The site on this HAD domain-containing protein from Burkholderiales poses a mixed chemical problem. Aromatic and aliphatic side chains, which favor burial, lie among acidic and basic ones, which need water or a polar partner. The binder is a nanobody, and both chains are numbered sequentially, with no antibody scheme. All structures and binding effects here are computed, not measured.

Target sequence: MILFLDFDGVTHPFGCTIDQYFNRLNLLETWLRQQPGVNIVISSSWRVAHPFDEMQSFFSTDIQPRVIGATPIIKRDNWEQFDGEPPPTRFEREIEVTRWIAARAEPWHAWAALDDQAWLYKPFNPRVVLCDGRVGLTQRELARLDGILGLAPGLKV

Starting nanobody: QVQLVETGGGLVQAGGSLRLSCAASGNSPDINYFGWYRQAPGKQRELVAAIYLFGFTKYADSVQGRFTISRDNAKNAVYLQMNSLTPEDTAVYFCNAFFLDADYYNEIFDYWGQGTQVTVSS

The two are predicted to dock like this:
Amino acid sequence: MILFLDFDGVTHPFGCTIDQYFNRLNLLETWLRQQPGVNIVISSSWRVAHPFDEMQSFFSTDIQPRVIGATPIIKRDNWEQFDGEPPPTRFEREIEVTRWIAARAEPWHAWAALDDQAWLYKPFNPRVVLCDGRVGLTQRELARLDGILGLAPGLKV
Amino acid sequence: QVQLVETGGGLVQAGGSLRLSCAASGNSPDINYFGWYRQAPGKQRELVAAIYLFGFTKYADSVQGRFTISRDNAKNAVYLQMNSLTPEDTAVYFCNAFFLDADYYNEIFDYWGQGTQVTVSS
């Protein structure tokens, strides 16, 4: 199972101060430890500016091996990625996610996306969970992920 | 508009030390990346050291163990401590910075300083 993970507005509030970066990550990691079948693919624009091994290091040591990749980067000036046609100007992150899935030997894997920017996905995409970017992720978003991925909510026994 | 201002260059004897500083002026967002590059006469510009927002670093093999990059996020400043200098370290040293554009998808802003001369005499 794959979770496509954004950072800004998800793992920390959008526009936060430096000391607030990744302040919601412990909540996500607690959920990941309860859901051992879920792997992370980074969909954040941070992947444009940060090496993968640095971004992997933001996670706890036990979670780091479950951060397995990052989505391909679509740039508005890279027409070669689109057979010489102008790149799409809408739903860019959904396209990047879909390209990552399509590049797999087994592309049917259950997946969800956790993001704060609705306009980067087609309307009503049932696999996208939207955070309030002023706060970041909460238990409410994690409960929605359980439903999308066909997982039991953090139940005892 | 962000401007990068380098200081700390100069003339030093072989075996000596210098500390380069670079500060981003103006109202800049958090700088995702600082890099020190150098260019000797007739050579291509090369990466010397890089540091990311949370202290992840990279070094050229030729400077590993002699040079140390650090940053002060409160000041939007980067430093290069250069020890055990040799004449091969003589070059113009450039500060480079970039950060993610908060408003435009997958865009960065990329800035370069004017360079500071480091001359190591034998």
């Amino acid at each position: 199972m794959i979770l496509f993970l954004d950072f800004d507005g998800v793992t920390h509030p959008f526009g936060c101060t430096i000391d607030q970066y990744f302040n919601r990550l412990n909540l996500l990691e607690t959920w990941l430890r309860q859901q051992p079948g879920v792997n992370i693919v980074i969909s954040s624009s941070w992947r444009v500016a940060h090496p993968f091994d640095e971004m992997q290091s933001f996670f706890s040591t036990d979670i780091q091996p479950r951060v397995i990749g990052a989505t391909p980067i679509i740039k508005r000036d890279n027409w070669e990625q689109f057979d010489g046609e102008p790149p799409p100007t809408r739903f860019e992150r959904e396209i990047e996610v879909t390209r990552w899935i399509a590049a797999r030997a087994e592309p049917w894997h259950a997946w969800a996306a956790l993001d704060d920017q609705a306009w980067l996905y087609k309307p009503f995409n049932p696999r996208v969970v939207l955070c309030d970017g002023r706060v970041g992720l909460t238990q409410r978003e994690l409960a929605r992920l359980d439903g999308i991925l066909g997982l039991a909510p953090g139940l005892k026994v | 508009q962000v401007q990068l201002v380098e200081t700390g260059g100069g003339l030093v004897q072989a075996g000596g030390s210098l500390r380069l500083s670079c500060a981003a002026s103006g109202n800049s967002p958090d700088i995702n990346y600082f890099g020190w590059y150098r260019q000797a006469p007739g050579k291509q510009r090369e990466l010397v050291a890089a540091i990311y927002l949370f202290g992840f670093t990279k070094y050229a093999d030729s400077v590993q163990g002699r040079f140390t990059i650090s940053r002060d996020n409160a000041k939007n400043a980067v430093y290069l401590q250069m020890n055990s200098l040799t004449p091969e370290d003589t070059a113009v040293y450039f500060c480079n910075a970039f950060f993610l554009d908060a408003d435009y998808y997958n865009e960065i802003f990329d800035y370069w300083g004017q360079g500071t001369q480091v001359t190591v005499s034998s």

Each variant changes the nanobody and is compared with the reference, the best design so far.

## Variant 1

Following Phe56Tyr + Asn106Gly, predicted binding is greatly reduced. In the starting design, Phe56 in CDR2 lies against target Pro51, Asp53 and Glu54. Asn106 in CDR3 touches target Val48 and Ile73 and hydrogen-bonds to Glu96 and the Ile74 backbone. The variant cannot be placed reliably, so its contacts are unknown.

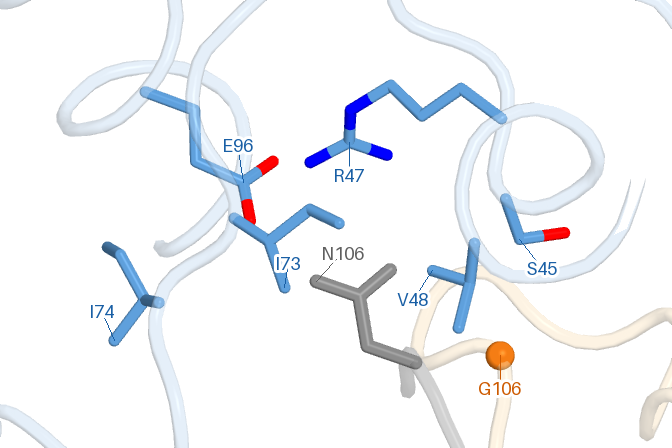
Asn106Gly near target Val48, Ile73, Ile74 and Glu96, with the old side chain gray, the new residue orange and the target blue. Here and below, any dashes link polar atoms that lie close in one sampled model; a bond that most other predictions lack is treated as absent in the text.

## Variant 2

Adding Asn106Gly alone should make binding much weaker. Again no dependable pose emerges, so this change is enough to account for variant 1. Glycine removes the hydrogen-bonding amide and may also loosen the loop.

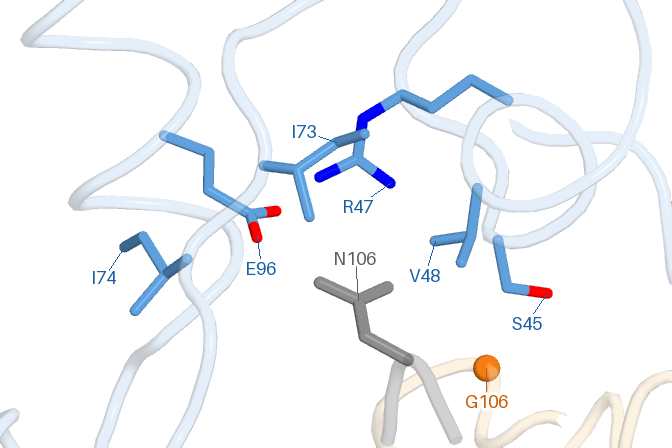
Asn106Gly beside target Val48, Ile73, Ile74 and Glu96.

## Variant 3

When Asp30Arg + Asn32Asp is modeled, the complex is stabilized. In CDR1, position 30 keeps a hydrogen bond to target Tyr21 but trades contact with Ile18 for Tyr21 and Trp46, whose rings suit arginine's long, flat-ended side chain. Asp32 preserves the contact with target Ala49 and the hydrogen bond to His50, and now also rests against that histidine. Either change could be responsible, and the pair becomes the reference.

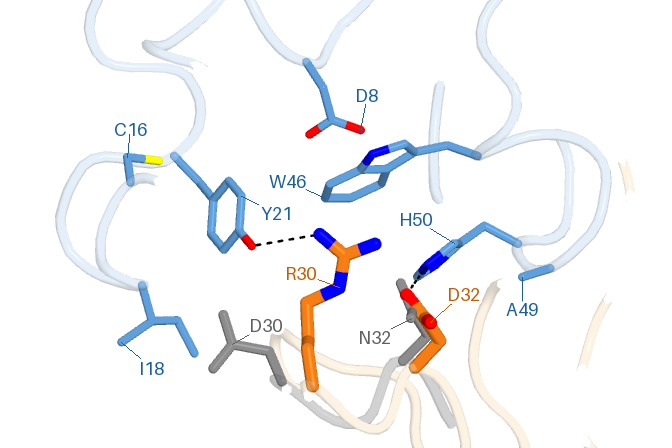
Asp30Arg and Asn32Asp with target Ile18, Tyr21, Trp46, Ala49 and His50.

## Variant 4

The predicted affinity of Tyr52Thr + Asn106Gly comes out far behind the reference. Tyr52 in CDR2 covers target His50, Pro51 and Glu54, a span threonine is probably too short for. However, the pose is unresolved, and Asn106Gly alone has already had that effect.

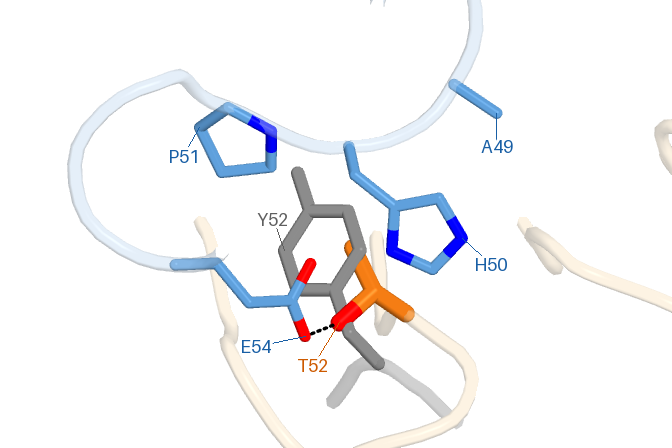
Tyr52Thr near target His50, Pro51 and Glu54.

## Variant 5

Following Tyr52Leu + Asn106Val, modeled binding drops sharply. No trustworthy complex results. Leucine lacks the ring that meets target His50 and Pro51, and valine cannot replace the side-chain hydrogen bond from Asn106 to target Glu96. Either loss could matter.

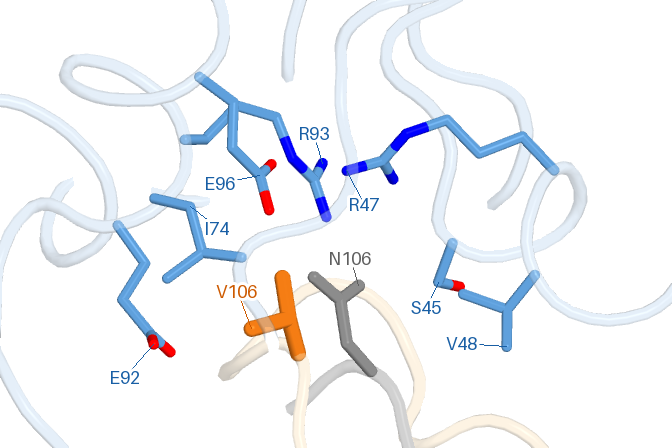
Asn106Val near target Val48, Ile74 and Glu96.

## Variant 6

Adding Arg30Val + Ile108Phe is expected to make binding much weaker. Val30 touches only target Ile18, giving up the Tyr21 hydrogen bond and both aromatic contacts. In CDR3, Ile108 grazes target Val48 and Ala49, whereas Phe108 settles against Val48. The losses at position 30 are a plausible cause, though the changes are not tested separately.

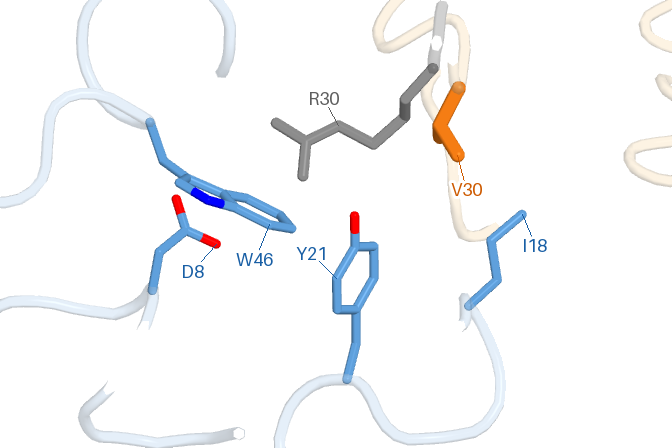
Arg30Val with target Ile18, Tyr21 and Trp46.

## Variant 7

When Leu100Met + Tyr105Gln is modeled, the complex is strongly destabilized. In CDR3, Met100 retains leucine's contacts with target Ser45, Val48 and Ala49 but misses Trp46. Tyr105 lies along target Glu92, Arg93, Glu96 and Leu120, hydrogen-bonding to Arg93 and Glu96, while Gln105 holds no lasting contact. This suggests that polarity alone cannot replace a broad ring tipped with a hydroxyl.

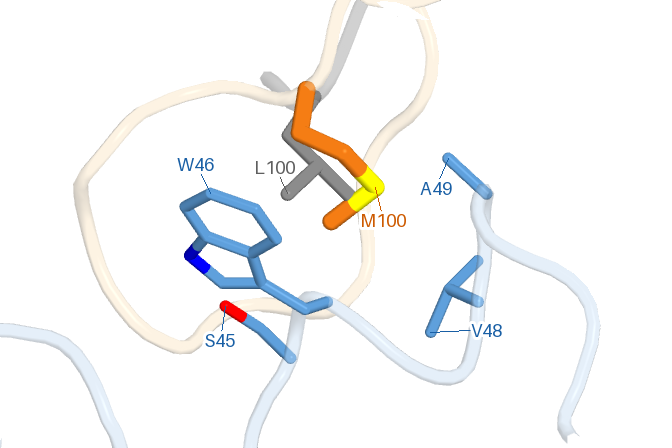
Leu100Met with target Ser45, Trp46, Val48 and Ala49.

## Variant 8

For Leu53Phe + Leu100Arg, predicted affinity falls behind the reference. Arg100 keeps leucine's contacts and adds a salt bridge to target Asp8 and a hydrogen bond to Ser45. Phe53 in CDR2 touches target Ile18, as Leu53 does, but the binder's Phe54 and framework Asn73 lose that residue. The larger ring may displace its neighbors, but a cost from Arg100 cannot be excluded.

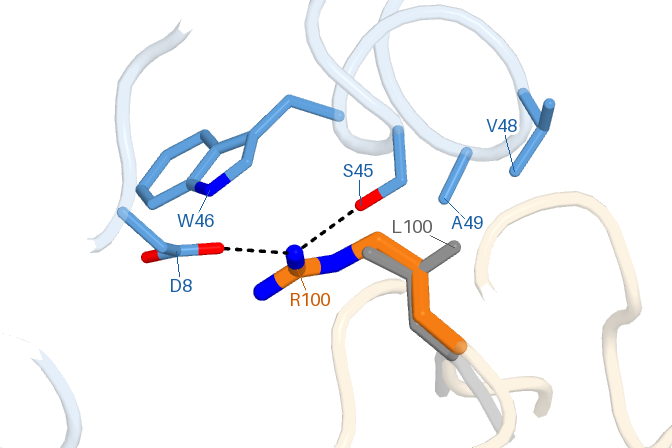
Leu100Arg with target Asp8, Ser45, Trp46, Val48 and Ala49.

## Variant 9

Following Phe54Leu, predicted binding is enhanced. This CDR2 position meets the same hydrophobic cluster before and after: target Ile18, Tyr21, Phe22, Trp46 and Phe58. Nearby, the binder's Arg30 gains a salt bridge to target Asp8, and Leu53 takes over from it in lying against Tyr21. The smaller side chain may let its neighbors settle better. Leu54 joins the reference.

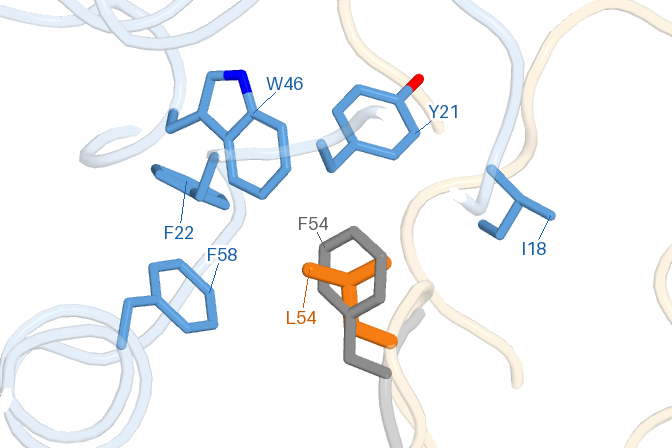
Phe54Leu among target Ile18, Tyr21, Phe22, Trp46 and Phe58.

## Variant 10

Adding Asp32Tyr + Tyr105Arg should weaken binding greatly. The binder's placement becomes uncertain, so any explanation is tentative. Tyrosine may be too bulky where Asp32 bonds to target His50, and Arg105 would bring positive charge close to target Arg93, despite the glutamates beside it.

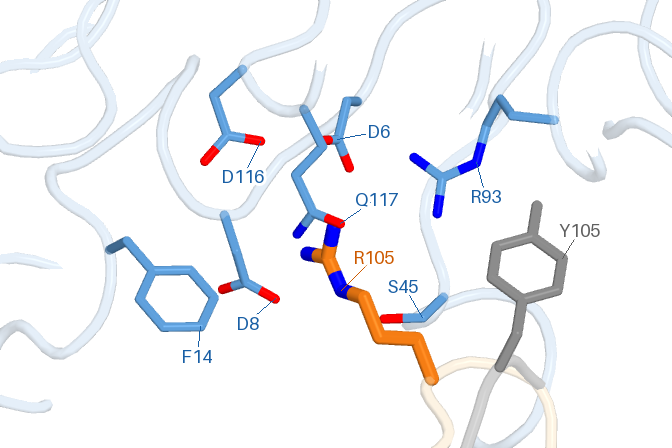
Tyr105Arg with target Asp8, Phe14, Ser45, Arg93 and Asp116.

## Variant 11

When Tyr52Ile + Tyr105Arg is modeled, the complex is severely destabilized. It has no well-defined pose. Two aromatic contacts are removed at once, one over target His50 and Pro51 and one along Glu92, Arg93 and Glu96. Arg105 is shared with variant 10, which casts suspicion on it without isolating it.

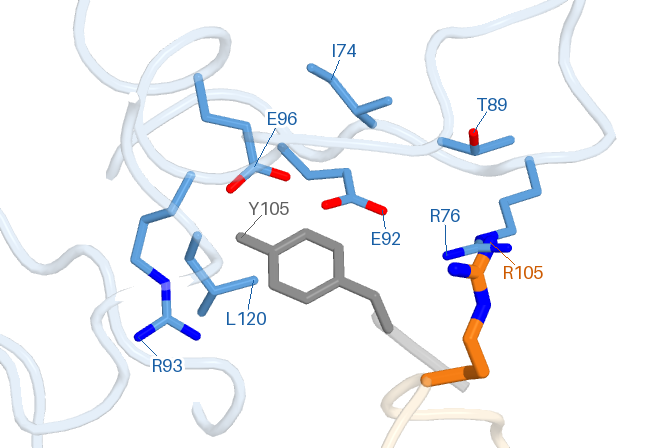
Tyr105Arg, laid onto the earlier design's pose, near target Glu92, Arg93, Glu96 and Leu120.

## Variant 12

The computed affinity of Leu53Thr comes out behind the reference. Thr53 still touches target Ile18 but no longer reaches Tyr21, and the binder's Leu54 loses Ile18 and Trp46. A shorter, more polar residue seems to support this hydrophobic patch less well.

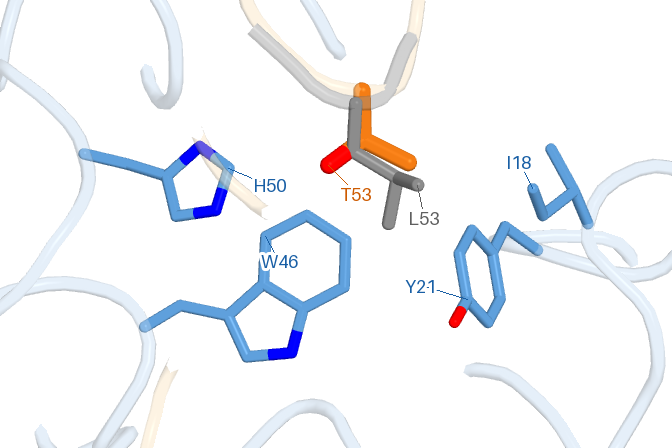
Leu53Thr near target Ile18, Tyr21 and Trp46.

## Variant 13

Following Tyr52Arg + Leu54Phe, predicted binding is much reduced. Arg52 forms a salt bridge with target Glu54 and a hydrogen bond to the Ala49 backbone, but leaves His50. The binder's Phe56 also loses target Pro51 and Asp53. Phe54 meets the same residues as leucine, yet reverses the change favored in variant 9. The new polar bonds apparently do not offset these costs.

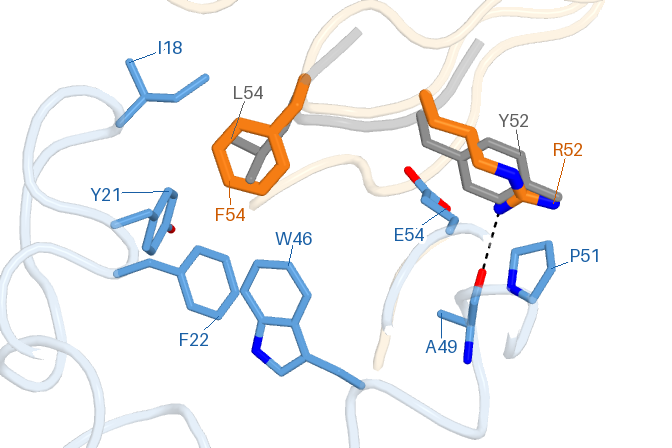
Tyr52Arg and Leu54Phe with target Tyr21, Trp46, Ala49, Pro51 and Glu54.

## Variant 14

Adding Leu100Arg + Asp103Arg should make binding tighter. Arg100 stays against target Trp46, Val48 and Ala49, hydrogen-bonds to Ser45 and forms a salt bridge with Asp8. The binder's Arg30 gives up Asp8 and finds target Ile18, Tyr21 and the Cys16 backbone. Position 103 in CDR3 has no persistent contact either way, though its charge reversal might suit the site's acidic residues. Since Arg100 also appears in variant 8, the gain may depend on Arg103, Leu54 or the absence of Phe53. Both changes enter the reference.

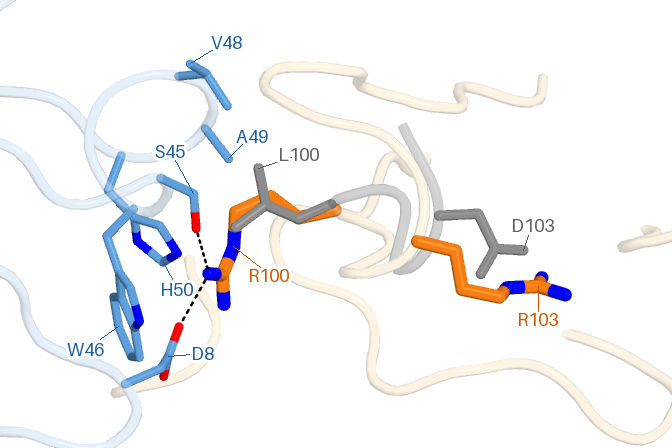
Leu100Arg and Asp103Arg, with target Asp8, Ser45, Trp46, Val48 and Ala49.

## Variant 15

When Arg100Leu + Asn106Gly is modeled, the complex is strongly destabilized. Leu100 touches only target Ser45 and Trp46, with no bridge to Asp8. Gly106 merely brushes Ser45 and Val48, and the bonds to target Ile74 and Glu96 disappear. Given variant 2, glycine could explain the drop, so the value of Arg100 remains open.

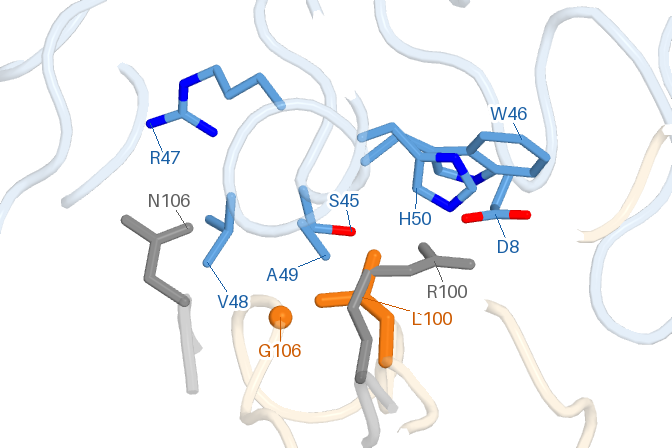
Arg100Leu and Asn106Gly with target Asp8, Ser45, Trp46 and Val48.

## Variant 16

In predicted affinity, Arg100Gln + Tyr105Asp finishes far behind the reference. Gln100 retains only target Ser45, bonding to its backbone, and the binder's Arg30 returns to Asp8. Asp105 makes no stable contact, plausibly because it is short and repelled by target Glu92 and Glu96.

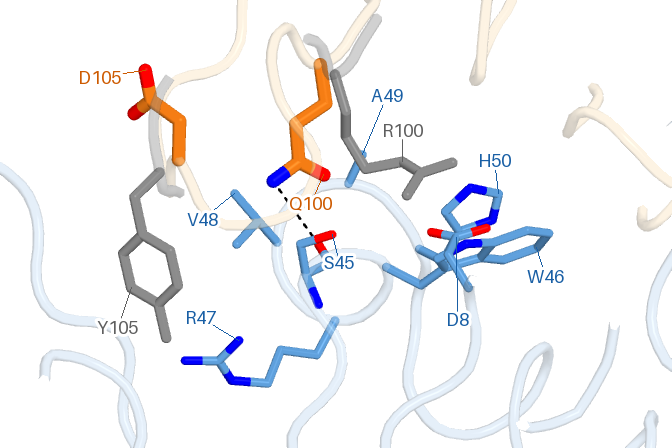
Arg100Gln and Tyr105Asp, with target Asp8, Ser45, Trp46 and Val48.

## What the target favors

The best design is variant 14, which carries Asp30Arg + Asn32Asp + Phe54Leu + Leu100Arg + Asp103Arg. It has a confidently modeled interface and is predicted to bind far better than the start.

Final nanobody: QVQLVETGGGLVQAGGSLRLSCAASGNSPRIDYFGWYRQAPGKQRELVAAIYLLGFTKYADSVQGRFTISRDNAKNAVYLQMNSLTPEDTAVYFCNAFFRDARYYNEIFDYWGQGTQVTVSS

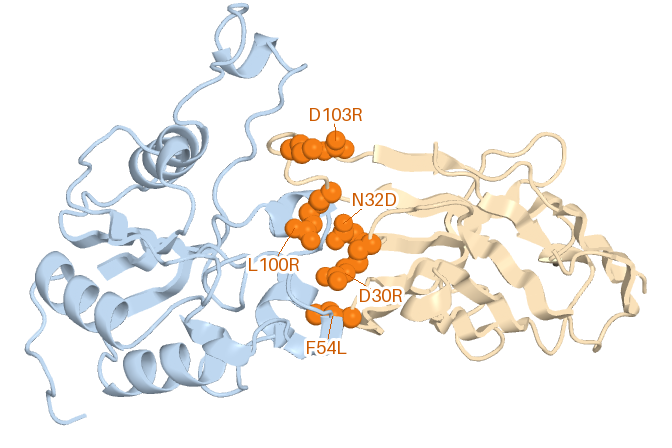
The final complex, with the target pale blue, the binder pale orange and side chains that differ from the start as orange spheres.

The predictions favor leucine at binder positions 53 and 54, against the target's cluster around Tyr21 and Trp46, and Asn106 for hydrogen bonds to target Ile74 and Glu96. Single changes support these three choices. From paired changes, they also favor Tyr52 over target His50 and Pro51, and Tyr105 along Glu92, Glu96 and Leu120. The best design further uses Arg30 at target Tyr21, Asp32 at His50 and Arg100 to reach Asp8, with Arg103 making no steady contact, although none of these is tested alone.

The predictions argue against glycine at 106, threonine at 53 and phenylalanine at 54. Every variant that replaces Tyr52 or Tyr105 also scores far worse, even one that gains a salt bridge, so both rings are best kept.